# Mutating a nanobody against endoribonuclease YbeY

The target is bacterial endoribonuclease YbeY: MPLLINDSNIKIKSINKTLLKKTLIKTMEYLNIENRHIDITFINDSQMKMLNRKYAKKNISTDVLSFSVEGYDKELLGNIFISLNYAKKNTFNNSNSLVKEVKILCIHGILHLLGYDHSNKKSEKVMFDLQEKLYEKFR

The starting nanobody, numbered sequentially along its chain: QVQLVESGGGLVQAGDSLRLSCAASGRTWRIRYMGWFRQAPGKERERVASIGWRLGDTDYADSVKGRFTISRDNAKRTLYLQMNTLKPEDTAVYYCAATVFGGYTYWGQGTQVTVSS

Predicted starting complex, target first:
């Protein structure tokens, strides 16, 4: 399977993992990466802080972190770490909106693994516009 | 990187209506959700209403359901709160807030709403 969702550290009881995975696989198919593998892991704030400290120069966001696999691996694209607490905060703790926000954060992480960045205002807008388009297309 | 400016507050009588506005500027494409919060003297700030910036999904505090309507105009980058059938307990400083990618929240300076009997 091209996508693994790991909530062993943080259970995502309010989110249907099967439906989330289906949506993200469709997104990967649209991006022509359905033959690649991505790990998505939900973590707490302590784990996110530890990852940020260890990989500080790669830290672009506190709600999601993406790490490409070092070296050449034709199948593994990388790892995405999601803070469920920051996803909740982004929605002003609206539980009905949480799954929508988690989907957006996952898409954001996928685009980072594909080399999209927000190192300047222009590239940032391009990346954010694309992630919103993908969300709308595969909601 | 996002600036928020509220307007439209004032002194009104119970039963009146008011419309608050919040102008957003800067990197507004980063916005995830916007909302209105209020803080009465001696109380903690509470969420009044929120709206997803892209998708328009709304949520309301129980105390304002049916009386208040949150909306946005993405072309004008403006958030609105239509407050109908105002009550003295609605008296508070009202704040506009926006969450952005990166887990950061931006706040406006607040606008006073006072509802007299």
């Amino acid at each position: 399977m091209p996508l693994l969702i790991n909530d062993s550290n943080i259970k995502i009881k309010s989110i249907n993992k099967t439906l989330l995975k289906k949506t993200l696989i469709k997104t990967m198919e649209y991006l022509n990466i359905e033959n690649r593998h991505i790990d998505i892991t939900f973590i707490n704030d302590s784990q996110m802080k530890m990852l940020n400290r260890k990989y500080a120069k790669k830290n672009i966001s506190t709600d999601v972190l993406s790490f490409s696999v070092e070296g050449y691996d034709k199948e593994l694209l990388g790892n995405i770490f999601i803070s469920l607490n920051y996803a909740k905060k982004n929605t002003f703790n609206n539980s009905n909106s949480l799954v929508k926000e988690v989907k957006i954060l996952c898409i954001h992480g996928i685009l980072h693994l594909l080399g999209y960045d927000h190192s300047n205002k222009k590239s940032e807008k391009v990346m954010f516009d694309l992630q919103e388009k993908l969300y709308e297309k595969f909601r | 990187q996002v600036q928020l400016v509220e307007s439209g507050g004032g002194l009104v009588q119970a039963g009146d209506s008011l419309r608050l506005s919040c102008a957003a500027s800067g990197r507004t494409w980063r916005i995830r959700y916007m909302g209105w919060f209020r803080q009465a003297p001696g109380k903690e700030r509470e969420r009044v209403a929120s709206i997803g910036w892209r998708l328009g999904d709304t949520d309301y505090a129980d105390s304002v359901k049916g009386r208040f309507t949150i909306s946005r105009d993405n072309a004008k980058r403006t958030l609105y709160l239509q407050m109908n059938t105002l009550k003295p307990e609605d008296t508070a400083v009202y704040y506009c807030a926006a969450t952005v990618f990166g887990g950061y929240t931006y706040w406006g300076q607040g606008t006073q709403v006072t509802v007299s009997s």

All structures and binding outcomes here are predictions, with no affinity measurements behind them.

## R27L, R32Y and R54K

Three nanobody arginines form salt bridges to target glutamates: in CDR1, R27 to E124 and R32 to E101 and E132, and in CDR2, R54 to E132. What happens with R27L, R32Y and R54K?

Predicted binding is greatly reduced, and no reliable complex emerges. Removing two positive charges opposite acidic helices is a plausible cause, though the mutations cannot be judged separately.

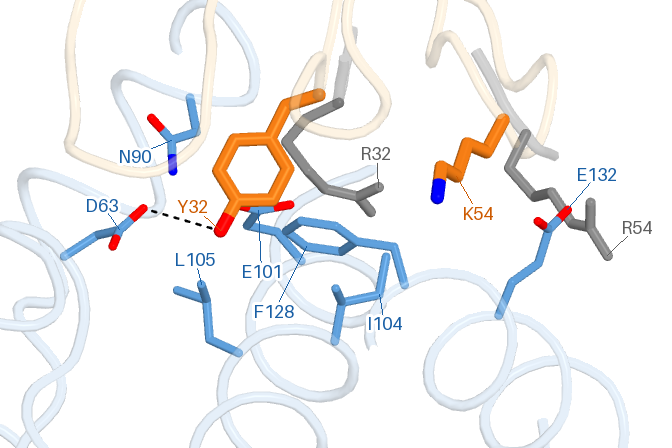
R32Y and R54K near target E101, I104 and E132, with old side chains gray, new ones orange and target residues blue. Here and below, any dashes link polar atoms that lie close in one sampled model; the discussion ignores those that don't recur across predictions.

## W29A and R54F

In CDR1, W29 lies against target E124, K125 and F128 and hydrogen-bonds to E124. How does W29A fare alongside R54F, which replaces a charged partner of target E132?

The variant ranks worse than the start. A29 still meets target E124 and F128, while F54 rests against E132 and E136. The lost hydrogen bond, K125 contact and salt bridge may all contribute.

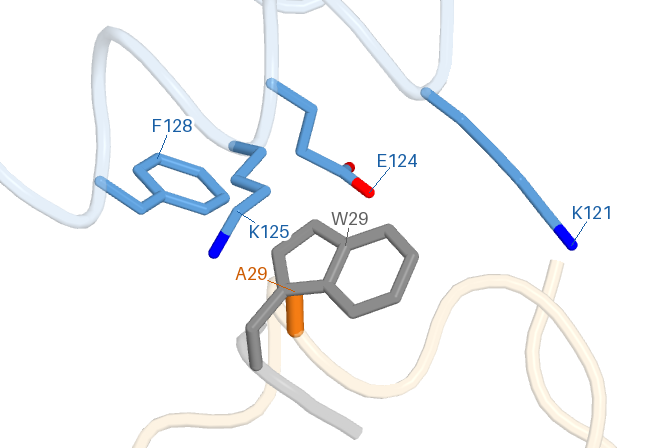
W29A beside target E124, K125 and F128.

## W29G and R54F

What if R54F comes instead with W29G, removing the whole side chain that covers target E124, K125 and F128?

This pair ranks far worse than the start, and its placement is uncertain. Only a methyl group separates it from the preceding variant, so in this sequence context glycine may leave CDR1 too loosely anchored.

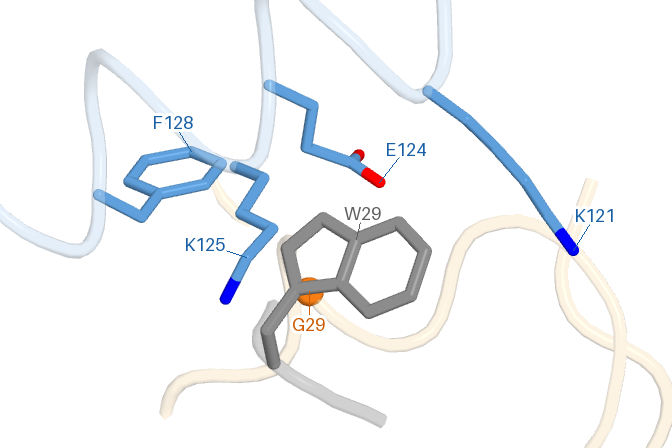
W29G beside target K121, E124, K125 and F128.

## R30N, S50E and F101L

R30 in CDR1 touches target F128 and pairs with E124, and S50 in CDR2 touches target F92. F101 in CDR3 sits among target I104, L105, H108, F128 and Q131. What do R30N, S50E and F101L do together?

They are predicted to be severely damaging, leaving no dependable model of the interface. A new charge beside an aromatic ring and a smaller side chain in a largely hydrophobic site are both possible liabilities.

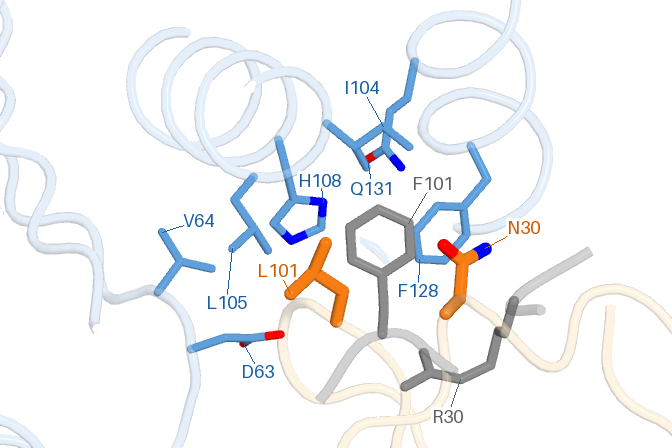
F101L and R30N with target I104, L105, H108 and F128.

## V100Y and T105I

In CDR3, V100 only grazes target D63 and N90, as T105 does target F92. What is the effect of enlarging them with V100Y and T105I?

By the score, the variant is far inferior. Both new residues keep the same marginal contacts, so the contacts do not explain the drop.

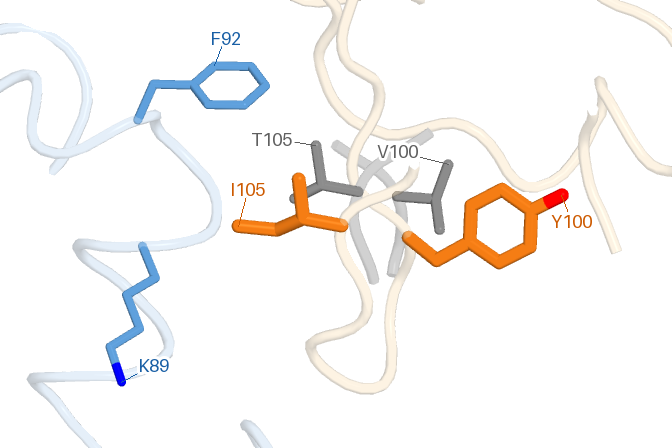
V100Y and T105I near target K89 and F92.

## L55D and G103I

L55 in CDR2 leans on target Y135, while G103 in CDR3 skims target T62, D63, Y86 and N90. How do L55D and G103I change matters?

Predicted binding falls sharply, and the nanobody cannot be placed with confidence. Aspartate may be a poor partner for the tyrosine ring, and isoleucine may crowd or stiffen CDR3.

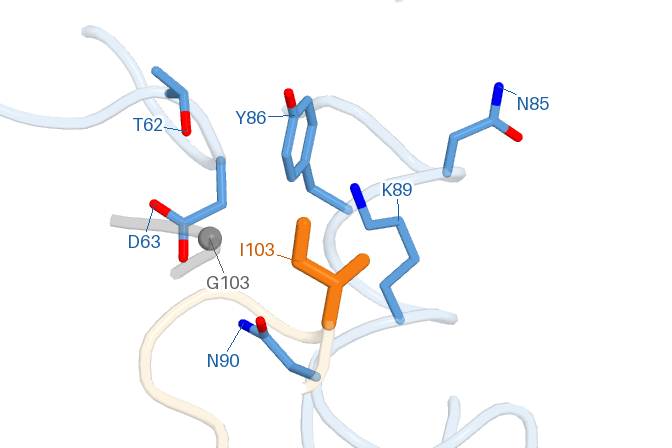
G103I, laid onto the earlier design's pose, near target T62, D63, Y86 and N90.

## R32W, L55Q and V100Q

Nanobody R32 bridges target E101 and E132 and touches I104. L55 meets target Y135, and V100 brushes target D63 and N90. Where does a variant with R32W, L55Q and V100Q rank?

It ranks far worse. W32 keeps target I104 and hydrogen-bonds to E101, Q55 shifts to target K100, and Q100 hardly reaches target N90. Elsewhere, R54 gains a salt bridge to target D129 and CDR3 adds backbone hydrogen bonds. These apparently cannot offset losses that include R32's salt bridges and the Y135 contact.

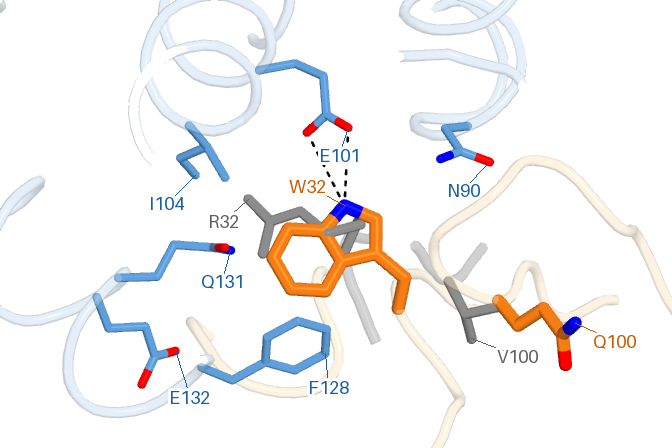
R32W and V100Q with target N90, E101, I104 and E132.

## R30L and F101L

Nanobody R30 contacts target E124 and F128, and F101 fills the site around target I104, L105 and H108. What follows when both become leucine?

Predicted binding is reduced. L30 retains only target F128, while L101 touches S61 and F128 but loses I104, L105, H108 and Q131. Leucine probably fills that site less well than a ring, although F101L is not tested alone.

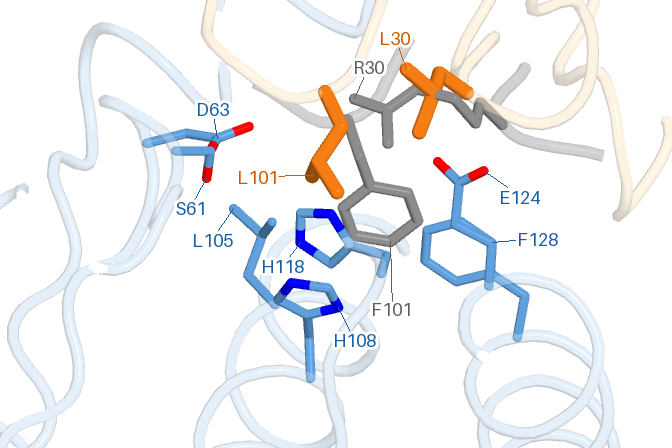
F101L and R30L with target S61, L105, H108, E124 and F128.

## Y33L and G102Y

Y33 in CDR1 spreads over target N90, T91, F92 and S97, hydrogen-bonding to S97. In CDR3, the G102 backbone hydrogen-bonds to target T62 and D63. What do Y33L and G102Y bring?

The pair is predicted to be strongly deleterious and yields no trustworthy bound structure. Leucine may cover too little surface, and a bulky residue at 102 may displace the loop's backbone.

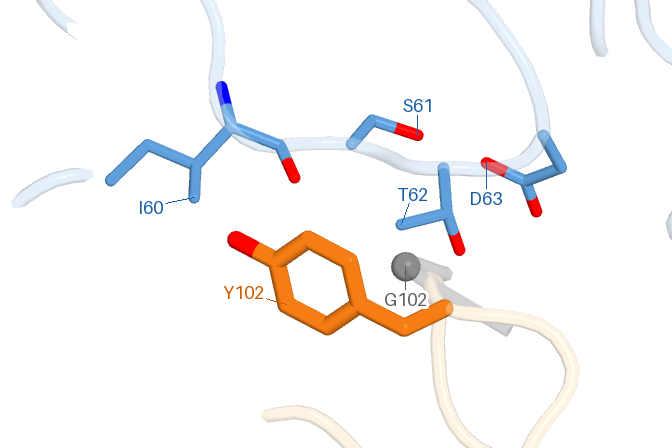
G102Y beside target I60, S61, T62 and D63.

## W29G and R30F

Nanobody W29 and R30 both rest on target F128 and engage E124, by a hydrogen bond and a salt bridge respectively. How does W29G with R30F compare with the start?

Predicted binding is improved, making this the best design so far. G29 scarcely touches the target, but F30 covers target H118, E124 and F128, and R27 gains a hydrogen bond to the H118 backbone. Since W29G fares badly with R54F, context evidently matters: a ring at 30 may stand in for the one removed from 29.

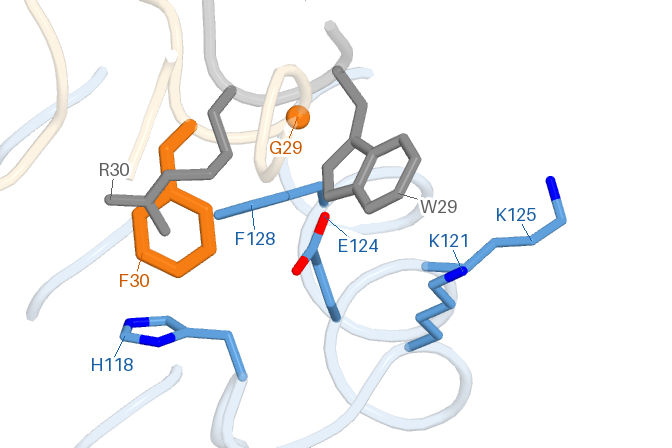
R30F and W29G with target H118, E124, K125 and F128.

## Y33D, D57F and V100M

With G29 and F30 carried forward, Y33 covers target N90, T91, F92 and S97. D57 in CDR2 hydrogen-bonds to target S97, and V100 grazes target D63 and N90. What comes of Y33D, D57F and V100M?

The variant ranks far below the best design so far, with no convincing docked arrangement. Losing both a broad aromatic surface and a hydrogen-bonding side chain could account for this.

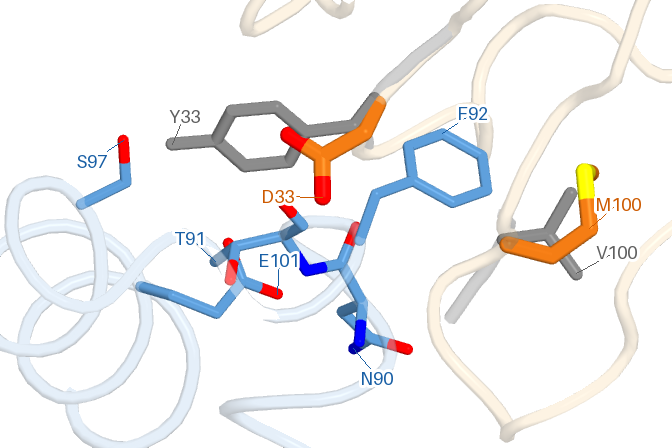
Y33D and V100M, laid onto the earlier design's pose, near target N90, F92 and S97.

## F30S, A97K and G103V

Nanobody F30 meets target H118, E124 and F128. In CDR3, A97 touches target F92, and G103 lightly contacts target T62, D63, Y86 and N90. How do F30S, A97K and G103V perform?

They are predicted to be highly damaging. S30 makes only a backbone hydrogen bond to target E124, K97 keeps target F92, and V103 presses on target T62, D63 and Y86. R32 loses its packing against target N90 and E101, suggesting that extra bulk in CDR3 may shift the interface.

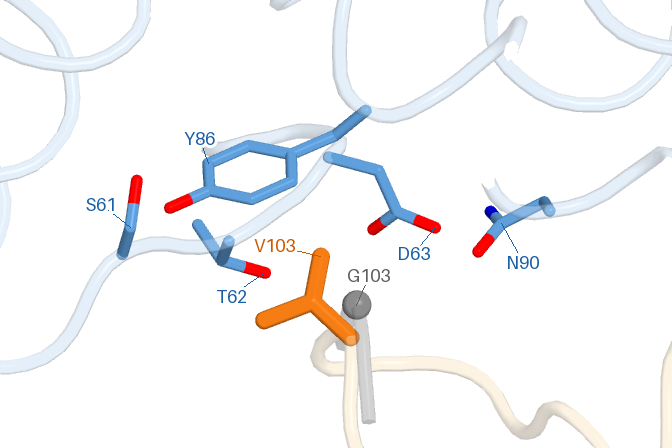
G103V beside target T62, D63 and Y86.

## G29S and F30S

Nanobody G29 hardly reaches target E124 and F128, whereas F30 covers both, plus H118. What if each becomes serine?

Predicted binding is essentially unchanged, and the mutations are not kept. S29 now contacts target E124 and F128, and S30 retains F128. The gain at 29 may balance the loss at 30, so a ring here seems dispensable.

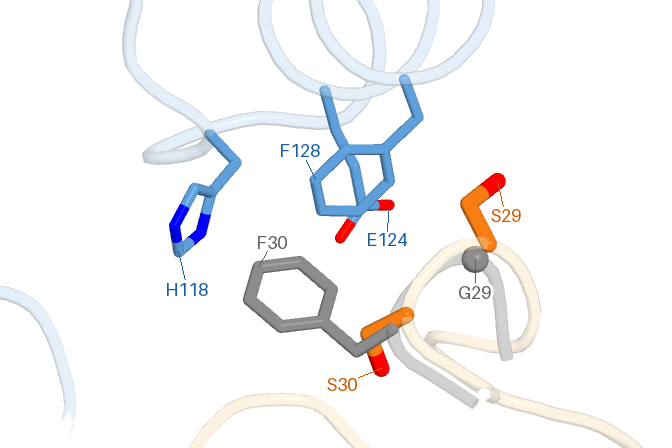
F30S and G29S with target H118, E124 and F128.

## G29M, L55I and D59S

Nanobody G29 offers little to target E124 and F128. In CDR2, L55 now touches target K100 and Y135, and D59 meets target N94. What is the result of G29M, L55I and D59S?

This variant is superior by the score and becomes the best design so far. M29 lies across target E124, K125 and F128, I55 adds target I104, and S59 keeps target N94. D57 also gains contact with target K100. Broader nonpolar packing is a likely reason, though no single mutation can take the credit.

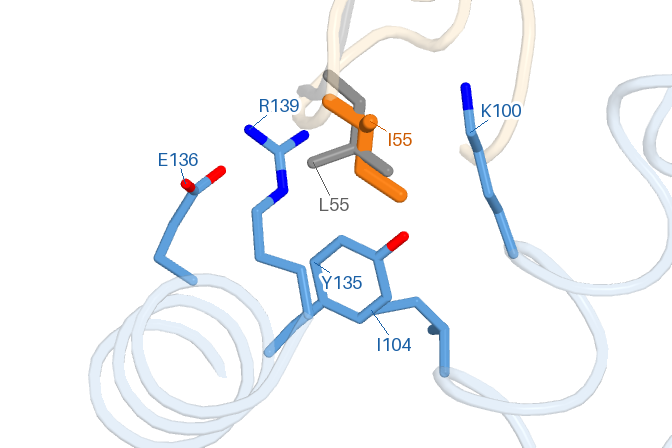
L55I among target K100, I104 and Y135.

## R27Q, M29I and Y104F

In the updated nanobody, R27 pairs with target E124 and hydrogen-bonds to the H118 backbone. M29 spans target E124, K125 and F128, and Y104 in CDR3 touches target I60. How do R27Q, M29I and Y104F fare?

The variant ranks worse and is set aside. Q27 and F104 make no lasting target contact, I29 loses target K125, and I55 loses target I104. Arginine's charge, methionine's reach and tyrosine's hydroxyl may each help hold the interface edges.

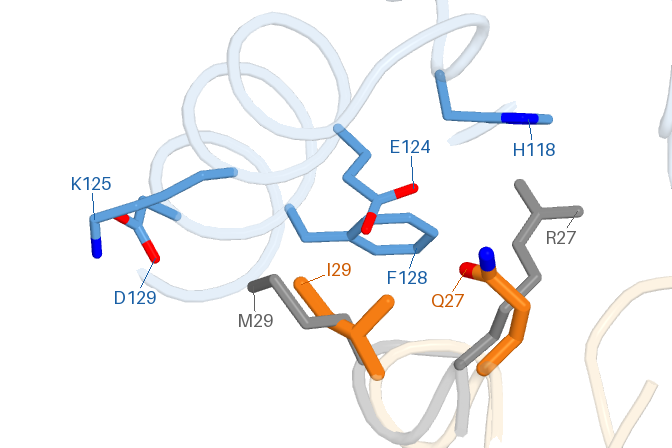
M29I and R27Q with target H118, E124, K125 and F128.

## What YbeY wants from a binder

The best design overall carries W29M, R30F, L55I and D59S. It ranks far better than the start, and its interface is confidently predicted.

Its sequence is: QVQLVESGGGLVQAGDSLRLSCAASGRTMFIRYMGWFRQAPGKERERVASIGWRIGDTSYADSVKGRFTISRDNAKRTLYLQMNTLKPEDTAVYYCAATVFGGYTYWGQGTQVTVSS

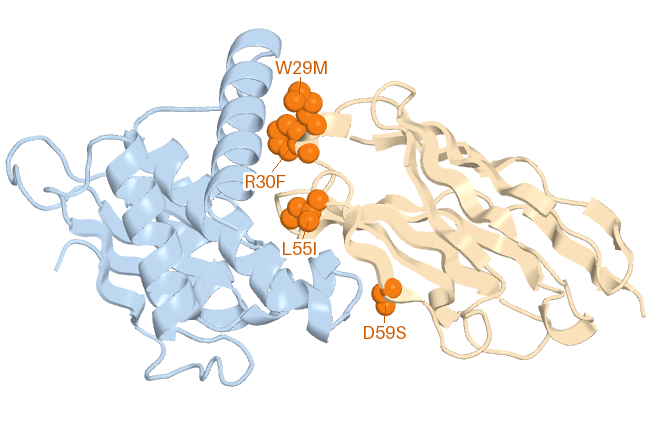
The final complex, with YbeY pale blue, the nanobody pale orange and side chains that differ from the start as orange spheres.

The predictions favor two aromatic anchors on the nanobody: F101 against target I104, L105, H108 and F128, and Y33 against target N90, T91, F92 and S97. Nanobody F37, S50, A97 and T99 complete an uncharged surround for F92. Arginines suit the acidic helices, with R27 facing target E124, R32 facing E101 and R54 lying against E132.

Nonpolar side chains are favored at nanobody positions 29 and 30, over target F128, although a pair of serines is tolerated in an earlier design. I55 suits the patch at target I104 and Y135, while D57, T99 and the G102 backbone supply hydrogen bonds.

The predictions disfavor removing the arginines, shrinking the aromatic anchors, placing charge at nanobody positions 33, 50, 55 or 97, and enlarging V100, G102 or G103. Each of these cautions rests on combined mutations, so the cost of any one change remains an inference.